# Nanobody Edits Against a Thioredoxin, Step by Step

The target is thioredoxin from Paenibacillus pinisoli, and the binder is a nanobody.

Target sequence: MGKHESLTGKEPDELPLQELAEKDLLQLNGADIARAAILFTTPMCGTCKVAERMLEIAEAAGIDYPLYKTNINFTPRLREEWRIGSVPCLIVLRNGELVRQEYAMRSVDHLYRLLKD

Starting nanobody: QVQLVESGGGLVQPGGSLRLSCAASRSLSDFIIVGWYRQAPGKERESVASHFSDGSLVYADSVKGRFTISRDNAKNTVYLQMNSLKPEDTAVYYCTTVDRATLEWSWGQGTQVTVSS

Predicted starting complex, target first:
């Protein structure tokens, strides 16, 4: 559901974050990809849903940063390699290398600042 | 809940300028994002400019260098200065806000901007 669909209400087109499997994420790790950010989640995680919502809002507001999500239960190699201890966790990659690993999803402003570096 | 009232749209020749205003019924400090979207006939809505509460500004690539978003907190008003207008800028322009606490979007009714030779 868009939040409130109305011909005159005109909600922005919020798109859910693209979900990637571990095999696709491994191609981002070490690849010649300029930027990516991945939110690690689980299905039964309320704080993960809030973090996802904030990233969707930032994306709708026009940030130009590739944003993805993944279910940590199906990413055992990356969970171990990046030592992800809890969810939600935002992993920021630049040029295929991890540059930030963030557990504190405080606000839309905070997330935007993490990405714009 | 917020009411957003846009003004300043109209017909202008290519290369001309327009300034859009958006009066909000509440303090702009209530919003994590204020901004402008547009929708041309037959196209999807797109973000044009966003003003984050921390002062960060985001612009669509198609308008960078030509459009400037600004705000006047004392008047609860958001502006969009549009210079060097092109026919492809023809659209209905909507003022938008995102509530800081609820993360819900609000929209104005829109104002038509037409750029024709």
């Amino acid at each position: 559901m868009g939040k409130h669909e109305s011909l005159t209400g005109k909600e922005p087109d919020e798109l859910p974050l693209q979900e990637l499997a571990e095999k696709d994420l491994l191609q981002l790790n070490g690849a010649d990809i300029a930027r990516a950010a991945i939110l690690f989640t689980t299905p039964m995680c309320g704080t993960c849903k809030v973090a996802e919502r904030m990233l969707e809002i930032a994306e709708a507001a026009g940030i130009d940063y590739p944003l993805y999500k993944t279910n940590i239960n199906f990413t055992p190699r990356l969970r171990e390699e990046w030592r992800i201890g809890s969810v939600p966790c935002l992993i920021v990659l630049r040029n295929g290398e991890l540059v930030r690993q963030e557990y504190a999803m405080r606000s839309v402003d905070h997330l935007y600042r993490l990405l714009k570096d | 809940q917020v009411q957003l009232v846009e003004s300043g749209g109209g017909l202008v020749q290519p290369g001309g300028s327009l300034r859009l205003s958006c009066a909000a019924s509440r303090s702009l400090s209530d919003f994590i994002i204020v901004g402008w979207y547009r929708q041309a006939p037959g196209k999807e809505r797109e973000s044009v400019a966003s003003h984050f509460s921390d002062g960060s500004l985001v612009y669509a690539d198609s308008v960078k260098g030509r459009f400037t978003i600004s705000r006047d907190n004392a008047k609860n008003t958001v502006y969009l200065q549009m210079n060097s207008l092109k026919p492809e800028d023809t659209a209905v322009y909507y003022c938008t806000t995102v509530d800081r606490a609820t993360l819900e979007w609000s929209w104005g009714q829109g104002t038509q901007v037409t750029v024709s030779s």

Every structure and every outcome below is computed, with the effects judged from modelled interfaces; nothing here was measured in a lab.

## Step 1: I32V

Problem: Position 32 of the binder sits in CDR1, the first binding loop. How does the I32V substitution alter the predicted interaction between the binder and the target?

Solution: The interaction is predicted to be enhanced, and V32 enters the working design. Both side chains pack against the target's V108 and D109. Elsewhere, the binder's L103 gains the target's M54 and W105 gains I57, while R45 gives up contacts with K10 and E11. A likely reason is that the slimmer valine keeps the greasy contact while letting the CDR3 side chains settle more closely.

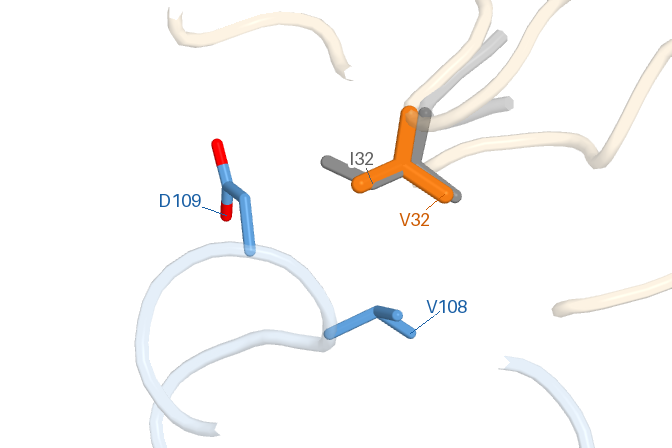
I32V in close-up, with the old side chain in gray, the new one in orange and the target's V108 and D109 in blue. These views use one predicted model apiece and draw its polar contacts as dashes; the discussion ignores those that don't recur across predictions.

## Step 2: D54N + V98A

Problem: D54 is in CDR2 and V98 is in CDR3. Rate D54N + V98A as positive, negative or null for predicted affinity.

Solution: Negative, most likely, so the working design keeps D54 and V98. D54 forms a salt bridge with the target's R113 and also packs on R113 and D109. N54 keeps only the D109 contact. At position 98, valine's packing on the target's I57 shrinks to a faint touch with alanine. Losing a charge pair and some greasy surface would both be expected to cost binding, though the step can't say which matters more.

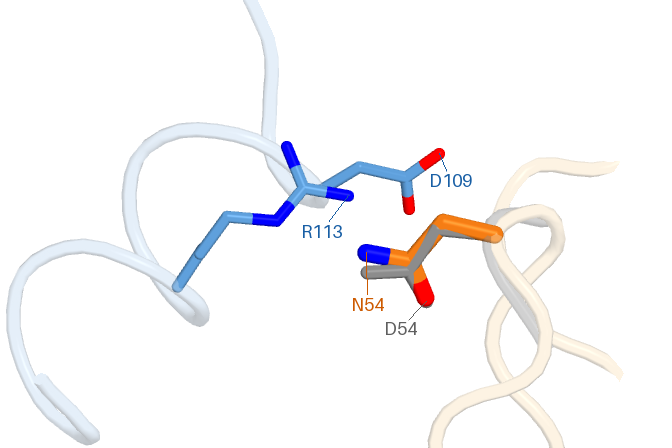
D54N in close-up, with the target's D109 and R113.

## Step 3: V32L + D54E + E104P

Problem: This step changes CDR1, CDR2 and CDR3 at once, with E104 having no steady contact of its own. Is the effect of V32L + D54E + E104P on predicted binding increased, decreased or unchanged?

Solution: Decreased, and by a large margin in the prediction; the working design stands. The model no longer places the binder with confidence, so the new contacts can't be read. What is at stake is V32's packing on the target's V108 and D109, and D54's salt bridge with R113. Proline is rigid and may disturb the CDR3 loop, but with three edits together that remains a guess.

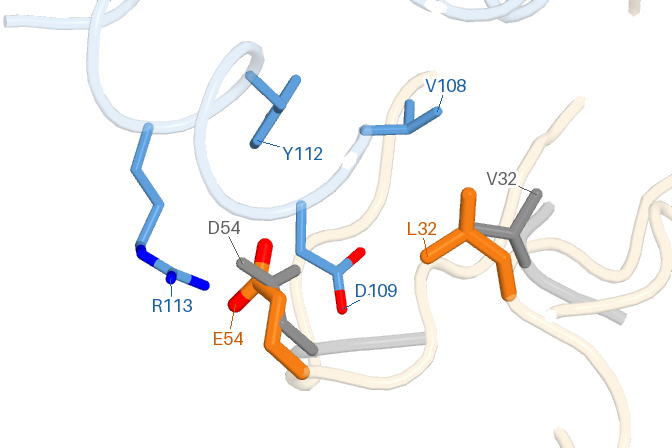
V32L and D54E in close-up, with the target's V108, D109, Y112 and R113.

## Step 4: S56V + V98N

Problem: S56 lies in CDR2 and V98 in CDR3. One edit turns a polar side chain greasy, and the other does the reverse. Good or bad for predicted binding: S56V + V98N?

Solution: Bad, and strongly so by prediction. Neither edit is kept. Again the modelled placement is too uncertain to give new contacts. In the working design, S56 packs on the target's Y112 and hydrogen-bonds to K116, while V98 packs on I57. Valine can't make that side-chain hydrogen bond, and asparagine is a poor match for a greasy isoleucine, so both swaps plausibly work against the local chemistry.

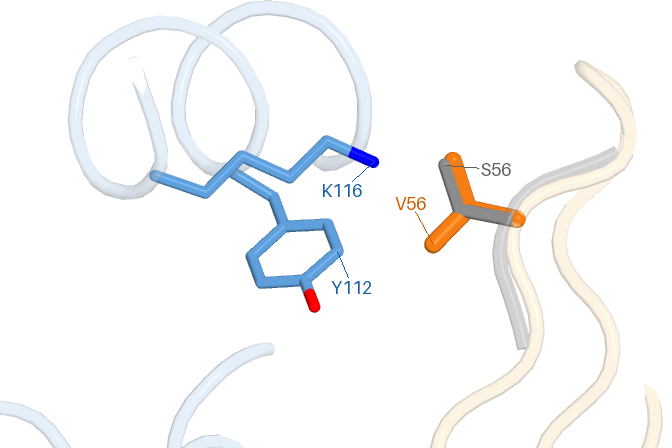
S56V in close-up, laid onto the earlier design's pose, with the target's Y112 and K116.

## Step 5: L103W

Problem: L103 sits in CDR3, and tryptophan is a much larger greasy side chain. Does L103W improve predicted complementarity at the interface with the target?

Solution: No, binding is predicted to worsen, and L103 stays. W103 actually touches more of the target, packing on V50, R53, M54 and I57 where leucine packs on M54 and I57. But the backbone hydrogen bond from position 103 to R53 disappears. Nearby, R45 loses P12, and W105 loses both its hydrogen bond to E14 and its packing on I57. The bulk of the new ring probably crowds its neighbors, so its own extra contacts don't pay off.

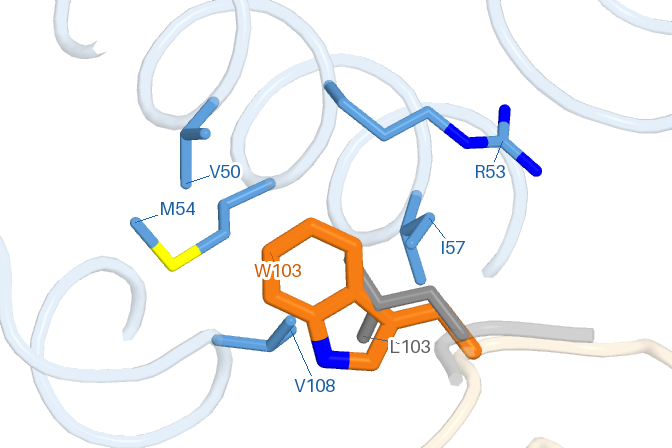
L103W in close-up, with the target's V50, R53, M54, I57 and V108.

## Step 6: V32Y

Problem: Back in CDR1, this edit replaces a small greasy side chain with a large aromatic one. How does V32Y alter the predicted interaction between binder and target?

Solution: The interaction is predicted to be diminished, so V32 remains. Y32 packs on the target's S107 and V108, giving up D109. Around it, S47 loses a hydrogen bond to the backbone of A61, F52 loses its packing on D109, and V58 loses I63. Tyrosine's size is the likely trouble: it finds a partner, but the surrounding contacts loosen.

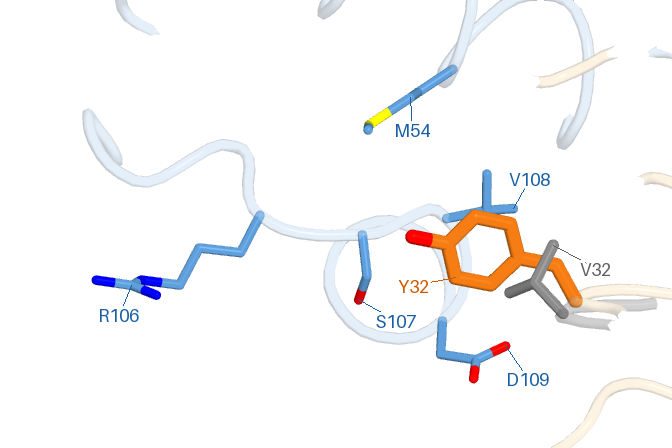
V32Y in close-up, with the target's M54, R106, S107, V108 and D109.

## Step 7: F52M + L57G + V58D

Problem: All three edits fall in CDR2. Rate F52M + L57G + V58D as positive, negative or null for predicted affinity.

Solution: Negative, most likely, with a large predicted loss; the working design is unchanged. F52 packs on the target's A61, V108, D109 and Y112, but M52 keeps only V108 and Y112. V58 packs on G62, I63 and Y112, while D58 holds only G62. L57's faint touch on Y112 vanishes with glycine. The binder's R100 gains a salt bridge with D109, which evidently doesn't compensate. Putting a charge where valine met greasy I63 is a plausible part of the cost.

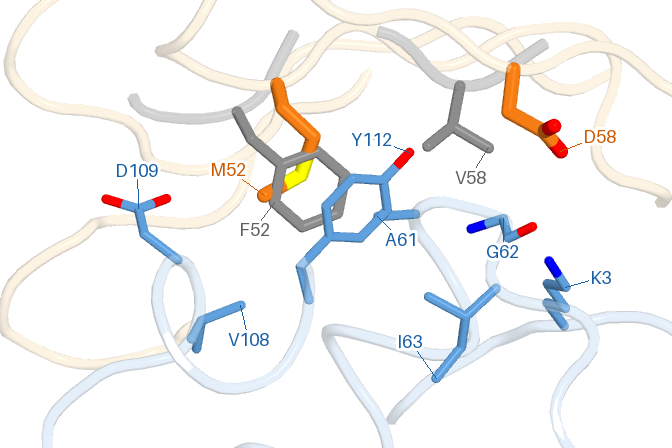
F52M and V58D in close-up, with the target's K3, A61, G62, I63, V108, D109 and Y112.

## Step 8: F52I

Problem: Here position 52 in CDR2 changes alone, from an aromatic side chain to a smaller greasy one. Is the effect of F52I on predicted binding increased, decreased or unchanged?

Solution: Decreased, by prediction, and F52 is retained. I52 still packs on the target's D109 and Y112 but no longer on A61 or V108. Isoleucine is just as water-shy, so the likely shortfall is size: without the broad ring, it covers less of the target.

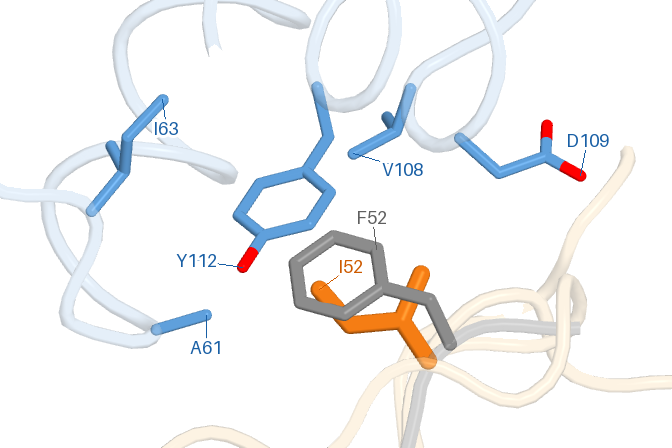
F52I in close-up, with the target's A61, I63, V108, D109 and Y112.

## Step 9: I33L + S56R

Problem: I33 sits in CDR1 and S56 in CDR2. Good or bad for predicted binding: I33L + S56R?

Solution: Neither good nor bad; the prediction is about level, and the working design isn't replaced. L33 packs on the target's A61 just as I33 does. R56 swaps S56's packing on Y112 and hydrogen bond to K116 for packing on I63 and K116 and a hydrogen bond to the backbone of Y112. R100 gains a salt bridge with D109, but V32 loses D109, and S47 and S50 lose contacts at A61. The gains and losses seem to offset each other.

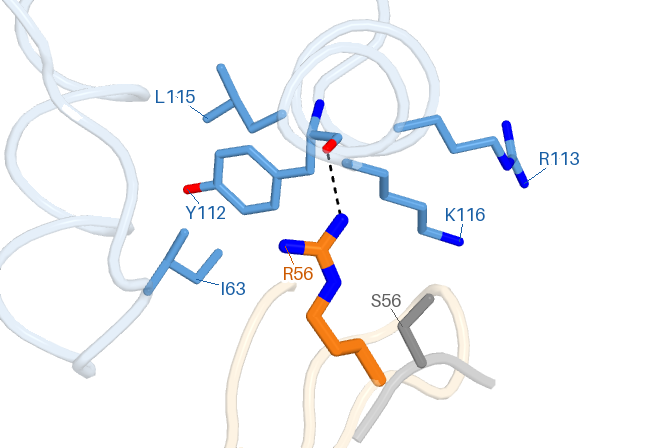
S56R in close-up, with the target's I63, Y112, R113, L115 and K116.

## Step 10: D54E + S56N + V58N

Problem: Three CDR2 positions change together: one acid for another, and two side chains replaced by asparagine. Does D54E + S56N + V58N improve predicted complementarity at the interface with the target?

Solution: Yes, binding is predicted to improve, and all three edits join the working design. E54 keeps the salt bridge with the target's R113 and adds a hydrogen bond to S107 and a backbone one to D109. N56 hydrogen-bonds to D109 and packs on Y112 and R113. N58 gives up I63 but hydrogen-bonds to Y112 and to the backbone of A61. CDR1 loses some packing in exchange. The added polar contacts probably explain the gain, but the edits can't be ranked individually.

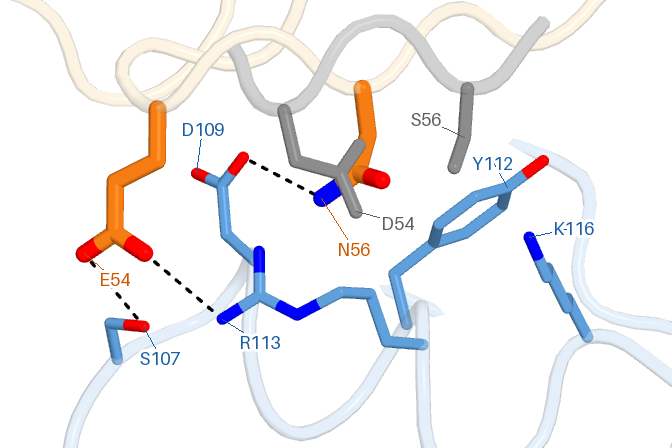
D54E and S56N in close-up, with the target's S107, D109, Y112, R113 and K116.

## Step 11: V32G + W105G

Problem: Glycine, which has no side chain to speak of, replaces V32 in CDR1 and W105 in CDR3. How does V32G + W105G alter the predicted interaction between binder and target?

Solution: The interaction is predicted to be diminished, and both original residues stay. W105 packs on the target's E11, I57 and A60 and hydrogen-bonds to E14; G105 has only faint touches on H4, E5 and R53. Position 32 had little contact in this pose and keeps even less. The binder shifts, giving I33 packing on V108 and L103 packing on M54. Those gains likely can't replace the broad surface of a tryptophan.

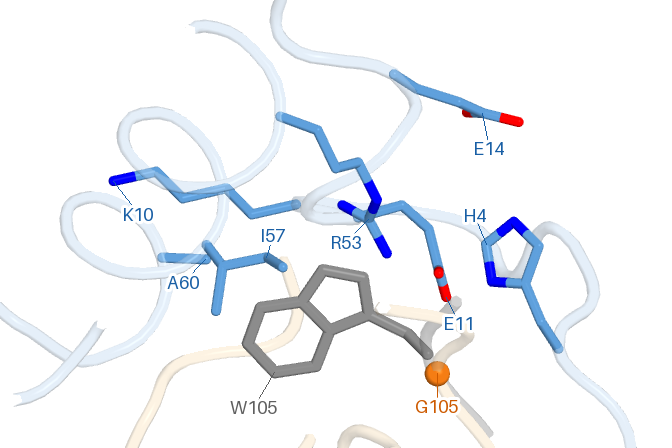
W105G in close-up, with the target's H4, K10, E11, E14, R53, I57 and A60.

## Step 12: S106Y

Problem: S106 is in CDR3 and has no steady contact with the target. Rate S106Y as positive, negative or null for predicted affinity.

Solution: Null, most likely, so S106 stays. Y106 only grazes the target's S6 and L7. The binder's E44 also moves away from the like-charged D13, with no visible benefit. A large side chain probably adds little when it rests so lightly on the surface.

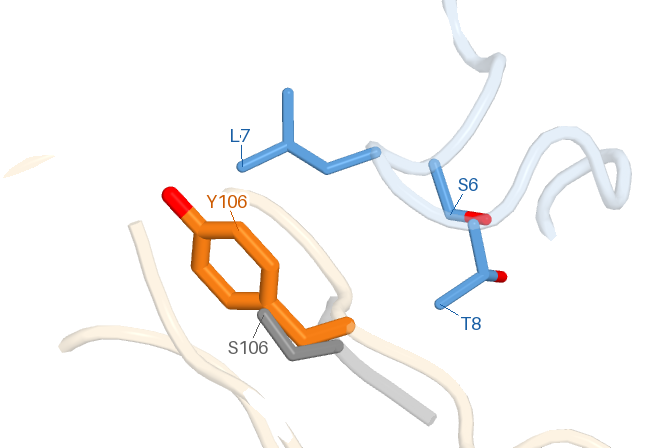
S106Y in close-up, with the target's S6, L7 and T8.

## Step 13: S50R + S53A + L103F

Problem: Two serines in CDR2 and a leucine in CDR3 change together. Is the effect of S50R + S53A + L103F on predicted binding increased, decreased or unchanged?

Solution: Decreased, and heavily in the prediction; none of the three is kept. On paper, two of them gain contacts. R50 packs on the target's A61 and hydrogen-bonds to the backbone of A60 and A61, and F103 adds V50 and M54 while keeping the backbone bond to R53. A53 keeps its backbone bond to D109 but loses the side-chain one. The binder also shifts, costing Y37's bond to the backbone of A60 and L57's backbone bond to Y112. These contacts don't fully account for so large a drop.

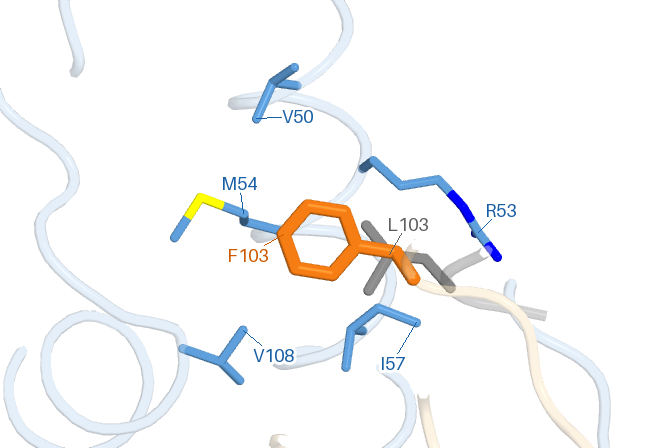
L103F in close-up, with the target's V50, R53, M54, I57 and V108.

## Step 14: E54D + L57T + N58L

Problem: This step returns position 54 to aspartate and alters two more CDR2 residues. Good or bad for predicted binding: E54D + L57T + N58L?

Solution: Bad, by prediction, and the working design holds. D54 keeps the salt bridge with the target's R113 but loses the hydrogen bonds to S107 and D109. T57 loses the backbone bond to Y112. L58 picks up packing on I63 but gives up N58's hydrogen bonds to Y112 and the backbone of A61. The likely reason is that one greasy contact is a poor trade for several polar ones.

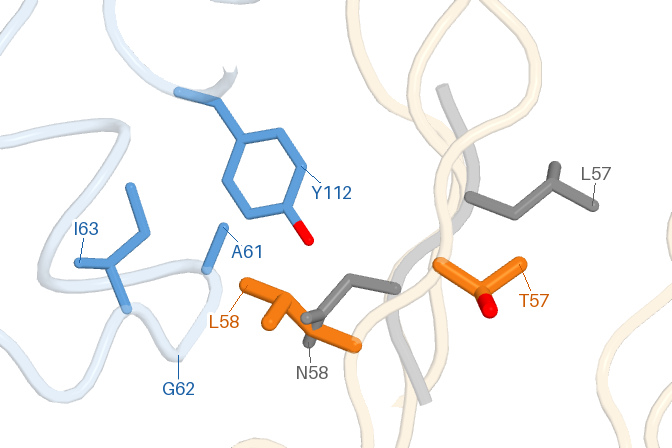
L57T and N58L in close-up, with the target's A61, G62, I63 and Y112.

## Step 15: F52K + G55S + E104D

Problem: F52 and G55 sit in CDR2, E104 in CDR3. Does F52K + G55S + E104D improve predicted complementarity at the interface with the target?

Solution: No, binding is predicted to worsen by a wide margin, and nothing is carried forward. The model can't settle on a reliable placement, so there are no new contacts to compare. G55 and E104 had only faint touches, on the target's D109 and R53. F52 had broad packing on A61, V108, D109 and Y112, and a charged lysine is a poor stand-in for an aromatic ring there. That makes F52K the natural suspect, though not a proven one.

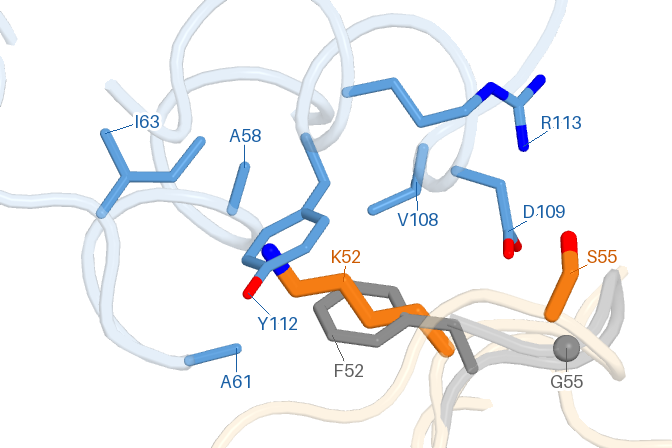
F52K and G55S in close-up, laid onto the earlier design's pose, with the target's A58, A61, I63, V108, D109, Y112 and R113.

## Step 16: I33L + N58H

Problem: I33L returns, now beside a CDR2 edit that puts an aromatic, polar side chain at position 58. How does I33L + N58H alter the predicted interaction between binder and target?

Solution: The interaction is predicted to be enhanced, and both edits enter the working design. H58 packs on the target's G62 and Y112 and hydrogen-bonds to Y112, as N58 does, but its other hydrogen bond moves from the backbone of A61 to that of G62. L33 touches the target as lightly as I33. Nearby, V32 regains V108, S47 regains its bond to the backbone of A61, and N56 adds a backbone bond to D109. Histidine's mix of ring and polar groups plausibly suits this spot, but the credit remains shared.

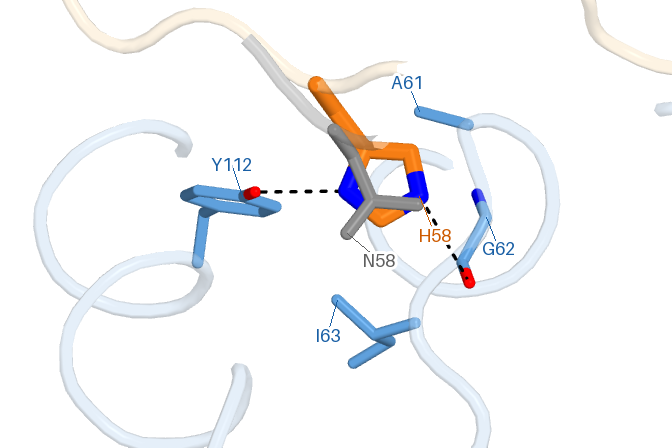
N58H in close-up, with the target's A61, G62, I63 and Y112.

## Step 17: V32R

Problem: Position 32 in CDR1 changes alone once more, this time to a long, positively charged side chain. Rate V32R as positive, negative or null for predicted affinity.

Solution: Negative, most likely, so V32 stays. R32 still packs on the target's V108, but H58 loses its hydrogen bond to the backbone of G62. A charged side chain likely gains little from a greasy valine, and no salt bridge appears to repay it.

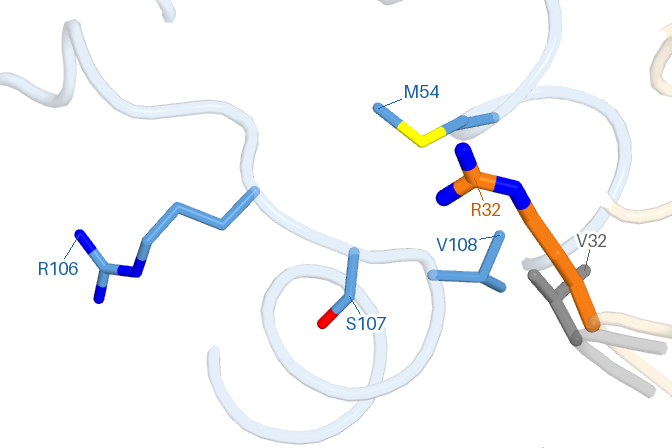
V32R in close-up, with the target's M54, R106, S107 and V108.

## Step 18: L103E

Problem: In CDR3, this edit trades a greasy side chain for an acidic one, close to the target's R53. Is the effect of L103E on predicted binding increased, decreased or unchanged?

Solution: Decreased, by prediction, and L103 is kept. E103 does form a salt bridge with R53, and the backbone bond to R53 survives. But the packing on I57 is gone, and V32 loses V108. The new charge pair probably doesn't make up for the lost greasy contact.

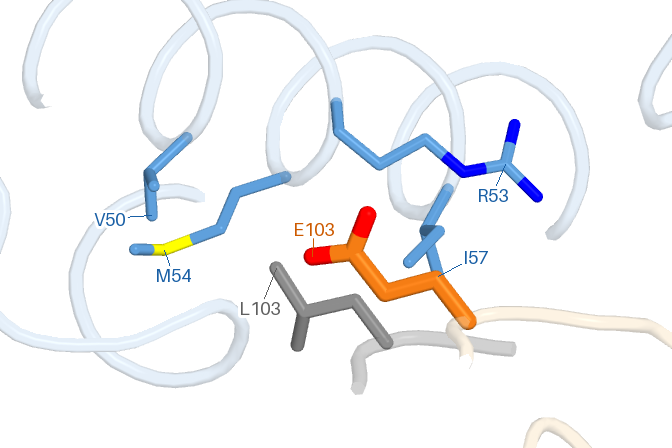
L103E in close-up, with the target's V50, R53, M54 and I57.

## The final design

The best design overall is the one from step 16, predicted to be far better than the start. It carries I32V + I33L + D54E + S56N + V58H.

Final nanobody: QVQLVESGGGLVQPGGSLRLSCAASRSLSDFVLVGWYRQAPGKERESVASHFSEGNLHYADSVKGRFTISRDNAKNTVYLQMNSLKPEDTAVYYCTTVDRATLEWSWGQGTQVTVSS

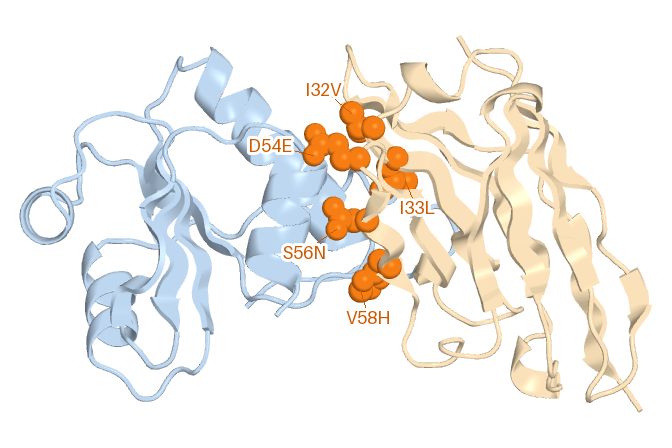
The whole final complex, with the target in pale blue, the binder in pale orange and the side chains that differ from the start as orange spheres.

## What this target wants from a binder

The predictions favor a binder with a greasy core and a polar CDR2 rim. In the core, F52 covers the target's A61, V108, D109 and Y112. Isoleucine alone does worse there, and methionine and lysine fare badly in combinations, so a large aromatic looks best. L103 and V98 meet I57. At 103, a bigger ring or an acid is predicted to hurt even when it adds contacts of its own. W105 appears worth keeping for its broad packing, though its only test came alongside another edit.

Position 32 favors a compact greasy residue. Valine beats isoleucine, while tyrosine and arginine each lose ground alone. Position 33 seems to accept either isoleucine or leucine.

Along the rim, position 54 favors an acid to pair with R113. Glutamate sits in the best design, but its edge over aspartate was never isolated. Asparagine at 56 and histidine at 58 offer hydrogen bonds around D109, Y112 and G62; their support, too, comes from combined edits.

What to avoid, then, is charge in the greasy core, bulk at positions 32 and 103, and the loss of CDR2's polar contacts. A longer contact list is no guarantee either: several edits gain contacts of their own and are still predicted to bind less well.